# Shaping a minibinder against a DUF1877 protein

Our target is a bacterial DUF1877 domain-containing protein, or possibly one domain of it. The site we are looking at is a largely nonpolar surface of helices and strands, bordered by loops and acidic residues.

Here is the target: MITDVFSAEPGQLPGYREAGFPDPTGFGFPTIRARGLDPAALAILDALLSQAAPAEALESAATSPTDAPDLYRAPVITMVSARTVQLLPAVDQNQLTVLADDWAEYDELGGKSPIALRAFLDQAQELFRSAAANDRIVCVWNCL

And here is our starting design, a 78-residue minibinder: SERKAFLDRANELGRRAANAASNDEFLRLYDELKAATADTLSRLTDPDDRERVEDLFKLASYHFRVLMVKRGIPVELP

Backbone model:
């Protein structure tokens, strides 16, 4: 499963929807290309960062910028919680390694290596820091 | 194909779950998704077909878990 994590200004989303949700990089959004990171994987990351109850973390991750009831057509677009976007940039480098190791232990991560997850988290800190500073939202684009 | 049949089934179950009249009906539909996934995987040998069905189940299951939160049914993240 292809996964792109991207940031956008909320005002850009109508034009992006009109274009049919193309690959975010090709649409000009700041983007991280990853594999196998679905909305459940990002909800676990939120729970690890915030020590939140599972229901709260899932609810925060559930907001979708698309209104289509048929979410499995592709691409599927979901939102990263504002809490995750604000908390991840503040994690220091030693704690980021611990986070990647802890995150990799979950079955939802499908056996992804802690090294691969750490590389994603390094890029995500930068993307999320920029998004928070510029009032952008962060979204997940999944294509099967 | 098996993938297309599963995709169509998962979409139908998702639409019905969103409109379920009761929590019991909702939970039966979720059980149907799980059963349909296991059944489809039991007939697939191609690794690519298996991976795509598993990915579809992950996304469909996530959608069901979101609906459980909205309905007030207890949900645990892993």
């Amino acid at each position: 499963m292809i996964t792109d994590v991207f940031s956008a200004e909320p005002g850009q989303l109508p034009g992006y929807r009109e274009a049919g949700f193309p690959d975010p990089t090709g649409f000009g959004f700041p983007t991280i290309r990853a594999r196998g990171l679905d909305p459940a994987a990002l909800a676990i990351l939120d729970a690890l960062l915030s020590q939140a109850a599972p229901a709260e973390a899932l609810e925060s991750a559930a907001t979708s910028p698309t209104d289509a009831p048929d979410l499995y057509r592709a691409p599927v677009i979901t939102m990263v919680s504002a809490r995750t976007v604000q908390l991840l940039p503040a994690v220091d480098q030693n704690q980021l390694t611990v986070l990647a190791d802890d995150w990799a232990e979950y079955d939802e991560l499908g056996g992804k290596s802690p090294i691969a997850l750490r590389a994603f988290l390094d890029q995500a800190q930068e993307l999320f820091r920029s998004a928070a500073a510029n009032d952008r939202i962060v979204c997940v684009w999944n294509c099967l | 194909s098996e993938r297309k049949a599963f995709l169509d089934r998962a979409n139908e179950l998702g639409r019905r779950a969103a409109n379920a009249a009761s929590n019991d009906e909702f939970l039966r539909l979720y059980d149907e998704l799980k059963a349909a996934t296991a059944d489809t995987l039991s007939r697939l040998t191609d690794p690519d077909d298996r991976e795509r069905v598993e990915d579809l189940f992950k996304l469909a299951s996530y959608h069901f878990r979101v609906l459980m939160v909205k309905r007030g049914i207890p949900v645990e993240l892993p």

All structures and outcomes here are computed, and none has been confirmed by experiment. Each variant makes one swap in the reference, meaning the best design so far, and is compared with it.

## Helix 3 and its surroundings

The binder lays helix 3 across the site, from target M1 and L144 to target L58 and E59, and then trails off into a looped tail.

We begin with D55L, which is predicted to be harmful for binding to the target. Binder D55 sits in helix 3, against target M1 and L144. With leucine there, the binder cannot be placed reliably, so we have no new contacts to inspect. Perhaps the aspartate's carboxylate suits the polar backbone at the start of the target chain.

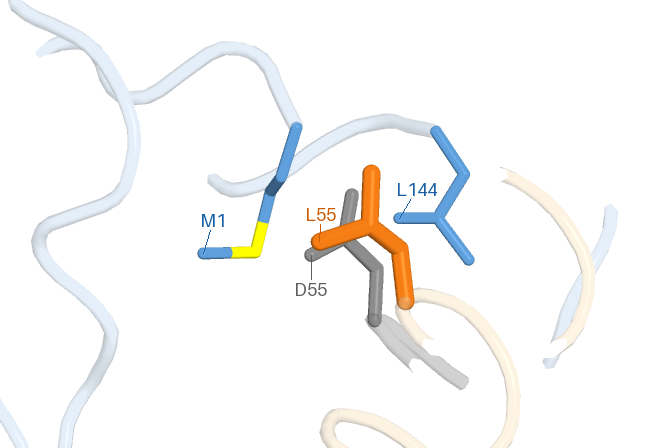
Binder swap D55L beside target M1 and L144, with the old side chain in gray, the new one in orange and target residues in blue. Dashes in these pictures mark polar contacts in a single prediction; the description keeps to bonds found in a majority of the models.

Taken on its own, Y62L appears to disfavor modelled binding. This helix 3 tyrosine rests on target P39, A40, L58 and A61, and hydrogen-bonds to the backbone of target A61 and A62. The variant yields no trustworthy arrangement, but leucine lacks both the broad ring and the hydroxyl, and either loss could matter.

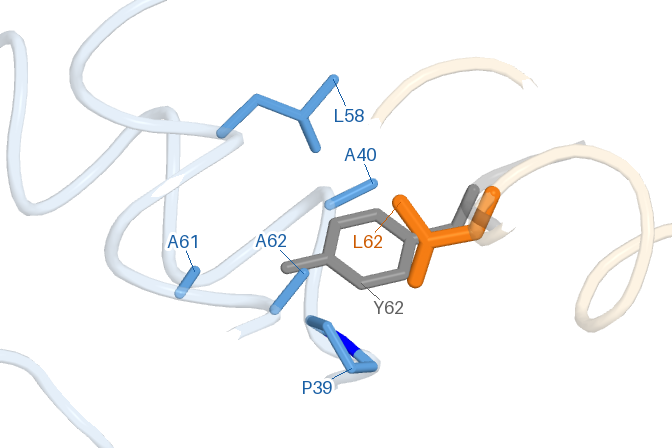
Binder swap Y62L among target P39, A40, L58, A61 and A62.

The predicted effect of K58F on binding is detrimental. Binder K58 reaches from helix 3 to hydrogen-bond with the backbone of target E108. Where the phenylalanine would sit is uncertain. Its ring cannot donate that bond, which is one plausible reason for the drop.

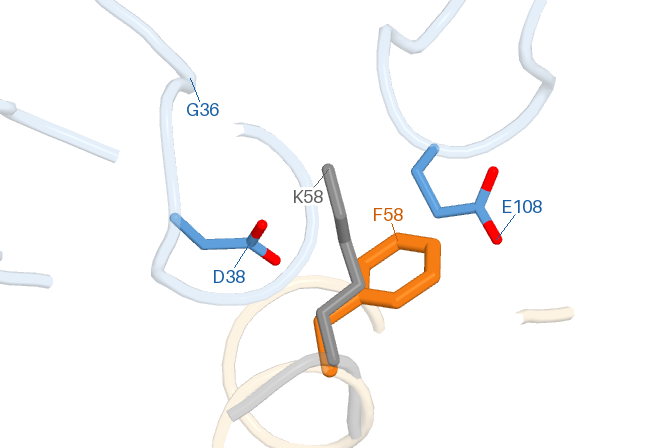
Binder swap K58F with target G36, D38 and E108.

Think of V75M as a neutral swap for predicted binding. Out in the tail, binder V75 leans on target L58, and methionine keeps that contact while reaching target A55. Other contacts appear too, including a salt bridge from binder E51 to target R35, yet they bring no net benefit. A flexible, nonpolar side chain seems tolerated here, and we keep the valine.

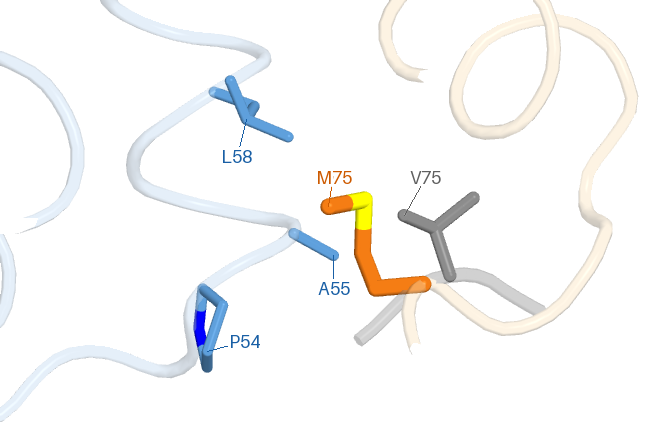
Binder swap V75M near target P54, A55 and L58.

So here's the deal with the D55T variant: it is expected to bind the target worse. The aspartate's fit against target M1 and L144 gives way to a complex too uncertain to read. Threonine is small and polar, yet it falls short as leucine does, suggesting that this position needs the charge or shape of aspartate.

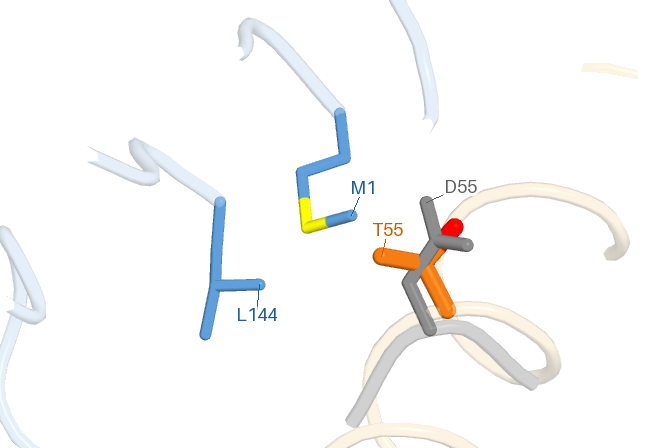
Binder swap D55T beside target M1 and L144.

For binding to the target, K58W is computed to be harmful. Lysine's hydrogen bond to the backbone of target E108 has no visible replacement, because the variant has no dependable placement. Tryptophan can donate a hydrogen bond, but its rigid, uncharged ring may be a poor substitute for a flexible amine.

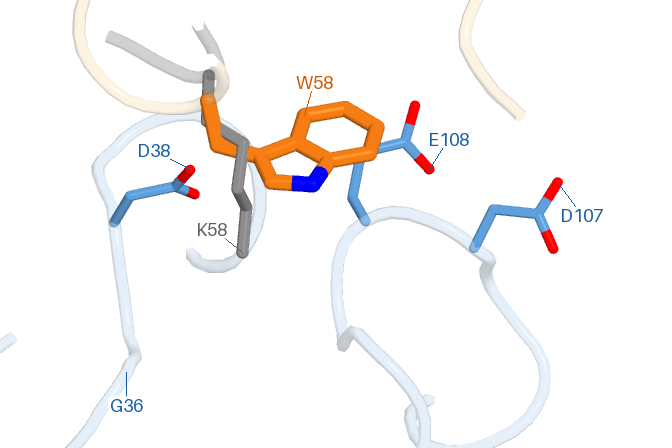
Binder swap K58W with target G36, D38, D107 and E108.

On its own, L59Q appears to weaken predicted binding. Binder L59 lies a helical turn beyond D55 and shares its partners, target M1 and L144. The glutamine version leaves the binding geometry unresolved. A reasonable guess is that an amide is costly to bury beside these greasy side chains.

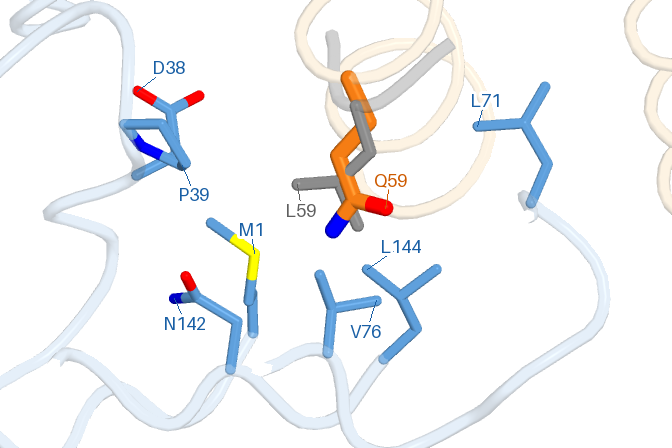
Binder swap L59Q among target residues including M1, L71, N142 and L144.

The effect of K58Y on modelled binding is unfavorable. Again we remove the lysine that bonds to the backbone of target E108, and again no reliable complex emerges. Every aromatic tried here loses ground, so I suspect that a flexible, positive side chain better suits the neighborhood of target D38 and E108. The starting design remains our reference.

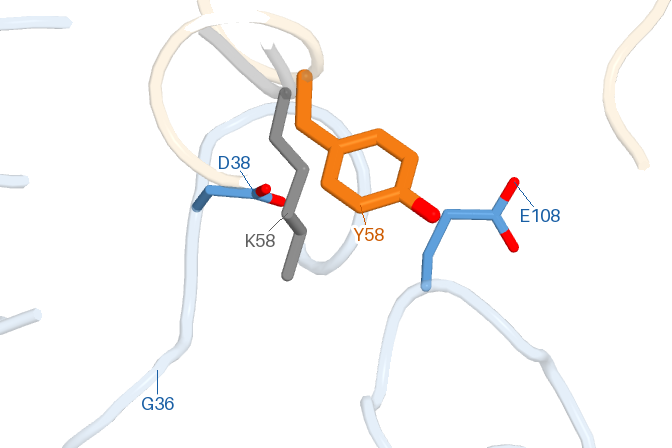
Binder swap K58Y with target G36, D38 and E108.

## The patch around target L58

Think of L77F as a large upgrade to predicted binding. Binder L77, in the tail, touches target P54 and L58. Phenylalanine keeps those and adds target A43, I44, A57 and Y106, so its ring appears to fill a hydrophobic pocket that leucine only partly occupies.

The neighbors adjust as well. Binder V75 meets target A55, and binder P78 forms a backbone hydrogen bond with target D107, although binder Y62 loses its bond to target A62. We carry L77F forward as the new reference.

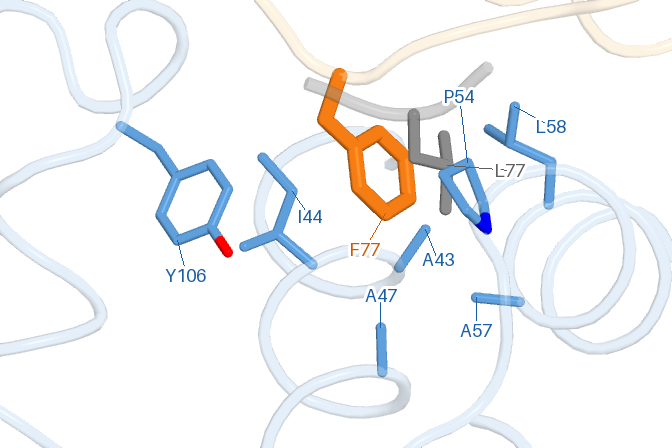
Binder swap L77F among target A43, I44, A47, P54, A57, L58 and Y106.

Here's the story with the V69M variant: it is predicted to bind far worse. Near the end of helix 3, binder V69 sits against target A55 and L58, whereas methionine touches target L58 and E59. Meanwhile binder V75 loses target A55, and binder F77 loses target A57 and Y106. The longer side chain may be unseating the tail.

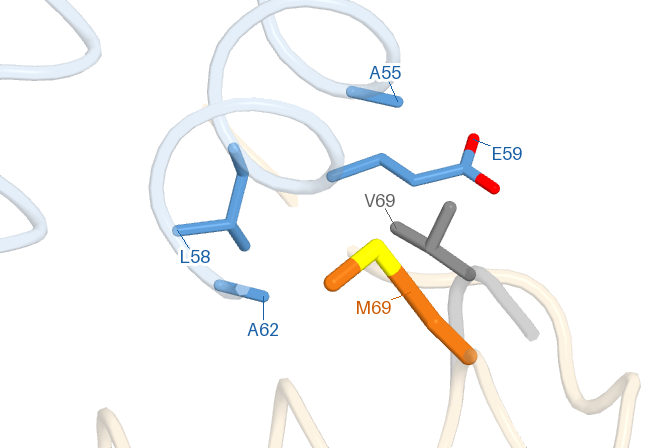
Binder swap V69M near target A55, L58, E59 and A62.

For binding to the target, V75W is predicted to be very harmful. The reference valine nestles against target P54, A55 and L58, and tryptophan gives up P54. Binder F77 also loses target A57 and L58, and the tail's backbone bond to target D107 disappears. A new salt bridge from binder K58 to target D38 does not compensate. The rigid ring probably crowds a spot where flexible methionine could adapt, though that swap was made in the earlier reference.

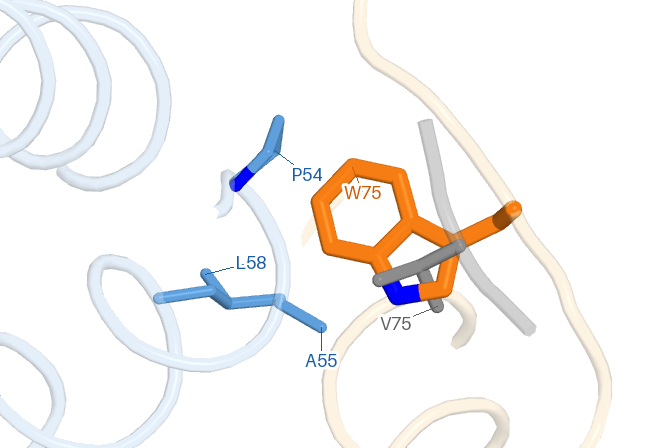
Binder swap V75W near target P54, A55 and L58.

## The tail and the end of helix 3

Taken alone, P78H appears to favor modelled binding. Like proline, histidine at the binder's tip rests on target D107 and bonds to it backbone to backbone. It adds a hydrogen bond from its own backbone to target E108, and over in helix 1, binder A10 meets target Y72. Histidine may help by freeing the backbone while still offering a side chain to pack. Our reference now carries L77F and P78H.

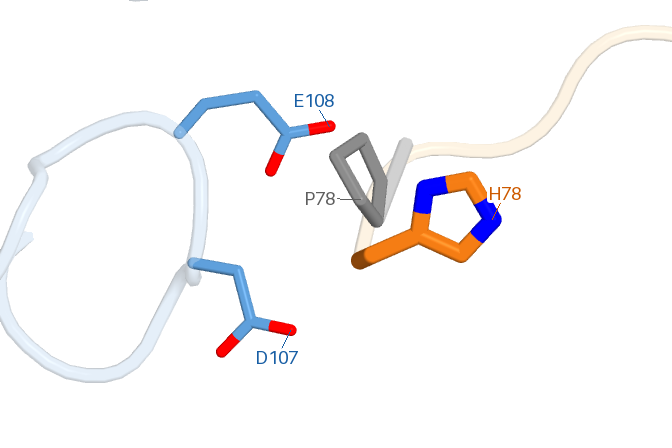
Binder swap P78H beside target D107 and E108.

The computed effect of E76A on binding is neutral. This tail position only grazes target P54 and E108, whether it holds glutamate or alanine, so the side chain probably contributes little. Binder A10 slips off target Y72 at no evident cost, and the reference stays as it is.

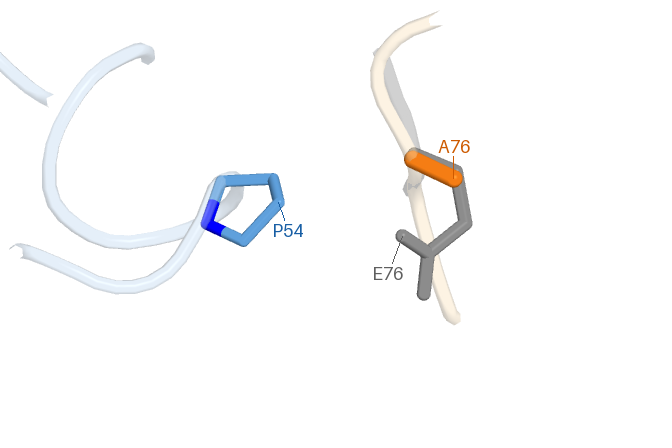
Binder swap E76A near target P54.

Think of V69Y as a downgrade to expected binding. Tyrosine keeps valine's contacts with target A55 and L58 and extends to target E59 and A62. But binder V75 loses its hold on target P54 and A55. As with methionine at position 69, extra reach seems to come at the tail's expense.

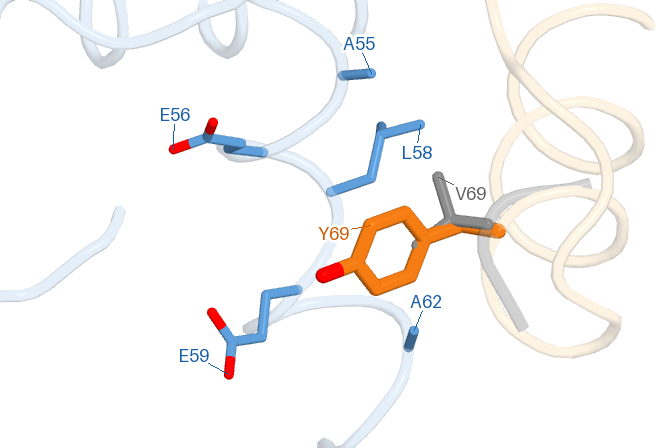
Binder swap V69Y among target A55, E56, L58, E59 and A62.

Here's where the V69N variant lands: its predicted binding is far worse. Asparagine trades valine's packing against target A55 and L58 for hydrogen bonds to target E59 and the backbone of target A55. Binder V75 loses target P54, and binder A10 and L56 lose target Y72. Polar bonds apparently cannot replace a compact, nonpolar fit here, so valine stays.

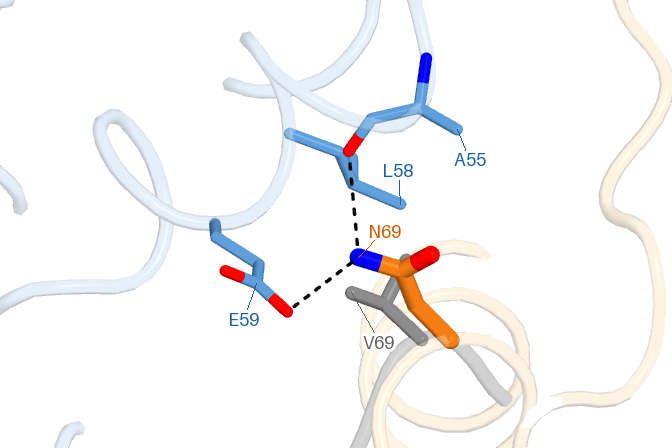
Binder swap V69N near target A55, L58 and E59.

For binding to the target, E76K is predicted to be inconsequential. Lysine, like the glutamate it replaces, merely brushes target P54 and E108. You might expect a positive charge to help near that acidic residue, but no salt bridge forms, and we keep the reference.

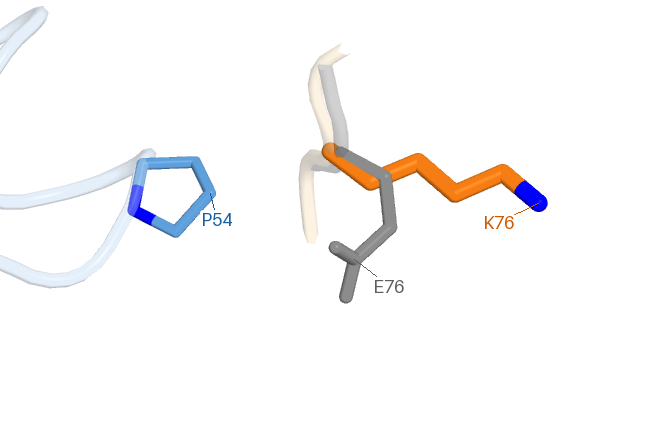
Binder swap E76K near target P54.

Taken by itself, H78G appears to disfavor computed binding. Glycine preserves the backbone hydrogen bonds to target D107 and E108, so those alone do not seem to be enough. What goes is the packing on target D107, along with binder V75's contacts with target P54, A55 and L58. A tip without a side chain may leave the tail too loose, and we retain histidine.

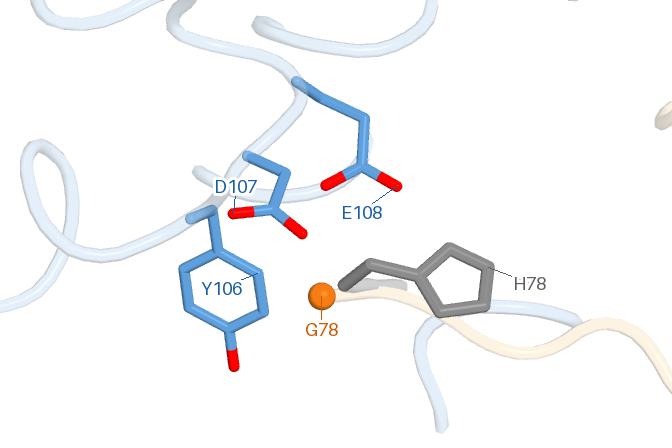
Binder swap H78G beside target Y106, D107 and E108.

The effect of E76R on modelled binding is neutral. Arginine makes the same glancing contact with target P54 and E108 that glutamate does. Negative, small and positive side chains all fare alike, which suggests that this position lies at the fringe of the interface. The glutamate stays.

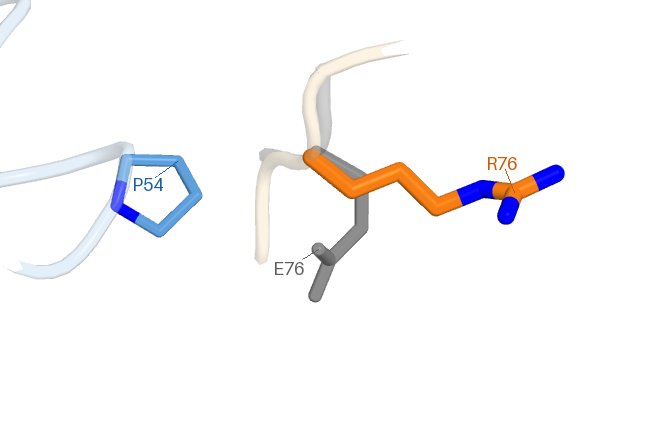
Binder swap E76R near target P54.

## The whole interface

Our best design carries L77F and P78H, and it is predicted to bind far better than the start, with a confidently modelled interface.

Here is its sequence: SERKAFLDRANELGRRAANAASNDEFLRLYDELKAATADTLSRLTDPDDRERVEDLFKLASYHFRVLMVKRGIPVEFH

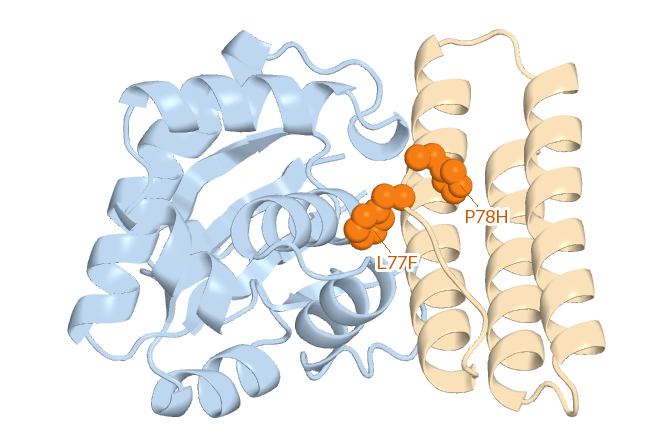
The whole final complex, with the target in pale blue, the binder in pale orange and the changed binder side chains, F77 and H78, as orange spheres.

So what does this target want from a binder? Along helix 3, the predictions favor aspartate at 55 and leucine at 59 against target M1 and L144, and tyrosine at 62 over target P39, A40 and L58. They also prefer lysine to an aromatic at binder position 58, although that lysine is not among the final design's contacts. At binder position 69 they favor compact, nonpolar valine over longer or polar side chains.

In the tail, the predictions favor phenylalanine at 77, in the pocket lined by target A43, I44, P54, A57, L58 and Y106, and histidine at 78, beside target D107 and E108. Binder position 75 suits a modest nonpolar side chain, while 76 accepts either charge or none. The swaps to avoid here, by these predictions, are those that seem to unseat the tail: bulk or polarity at 69, tryptophan at 75 and glycine at the tip.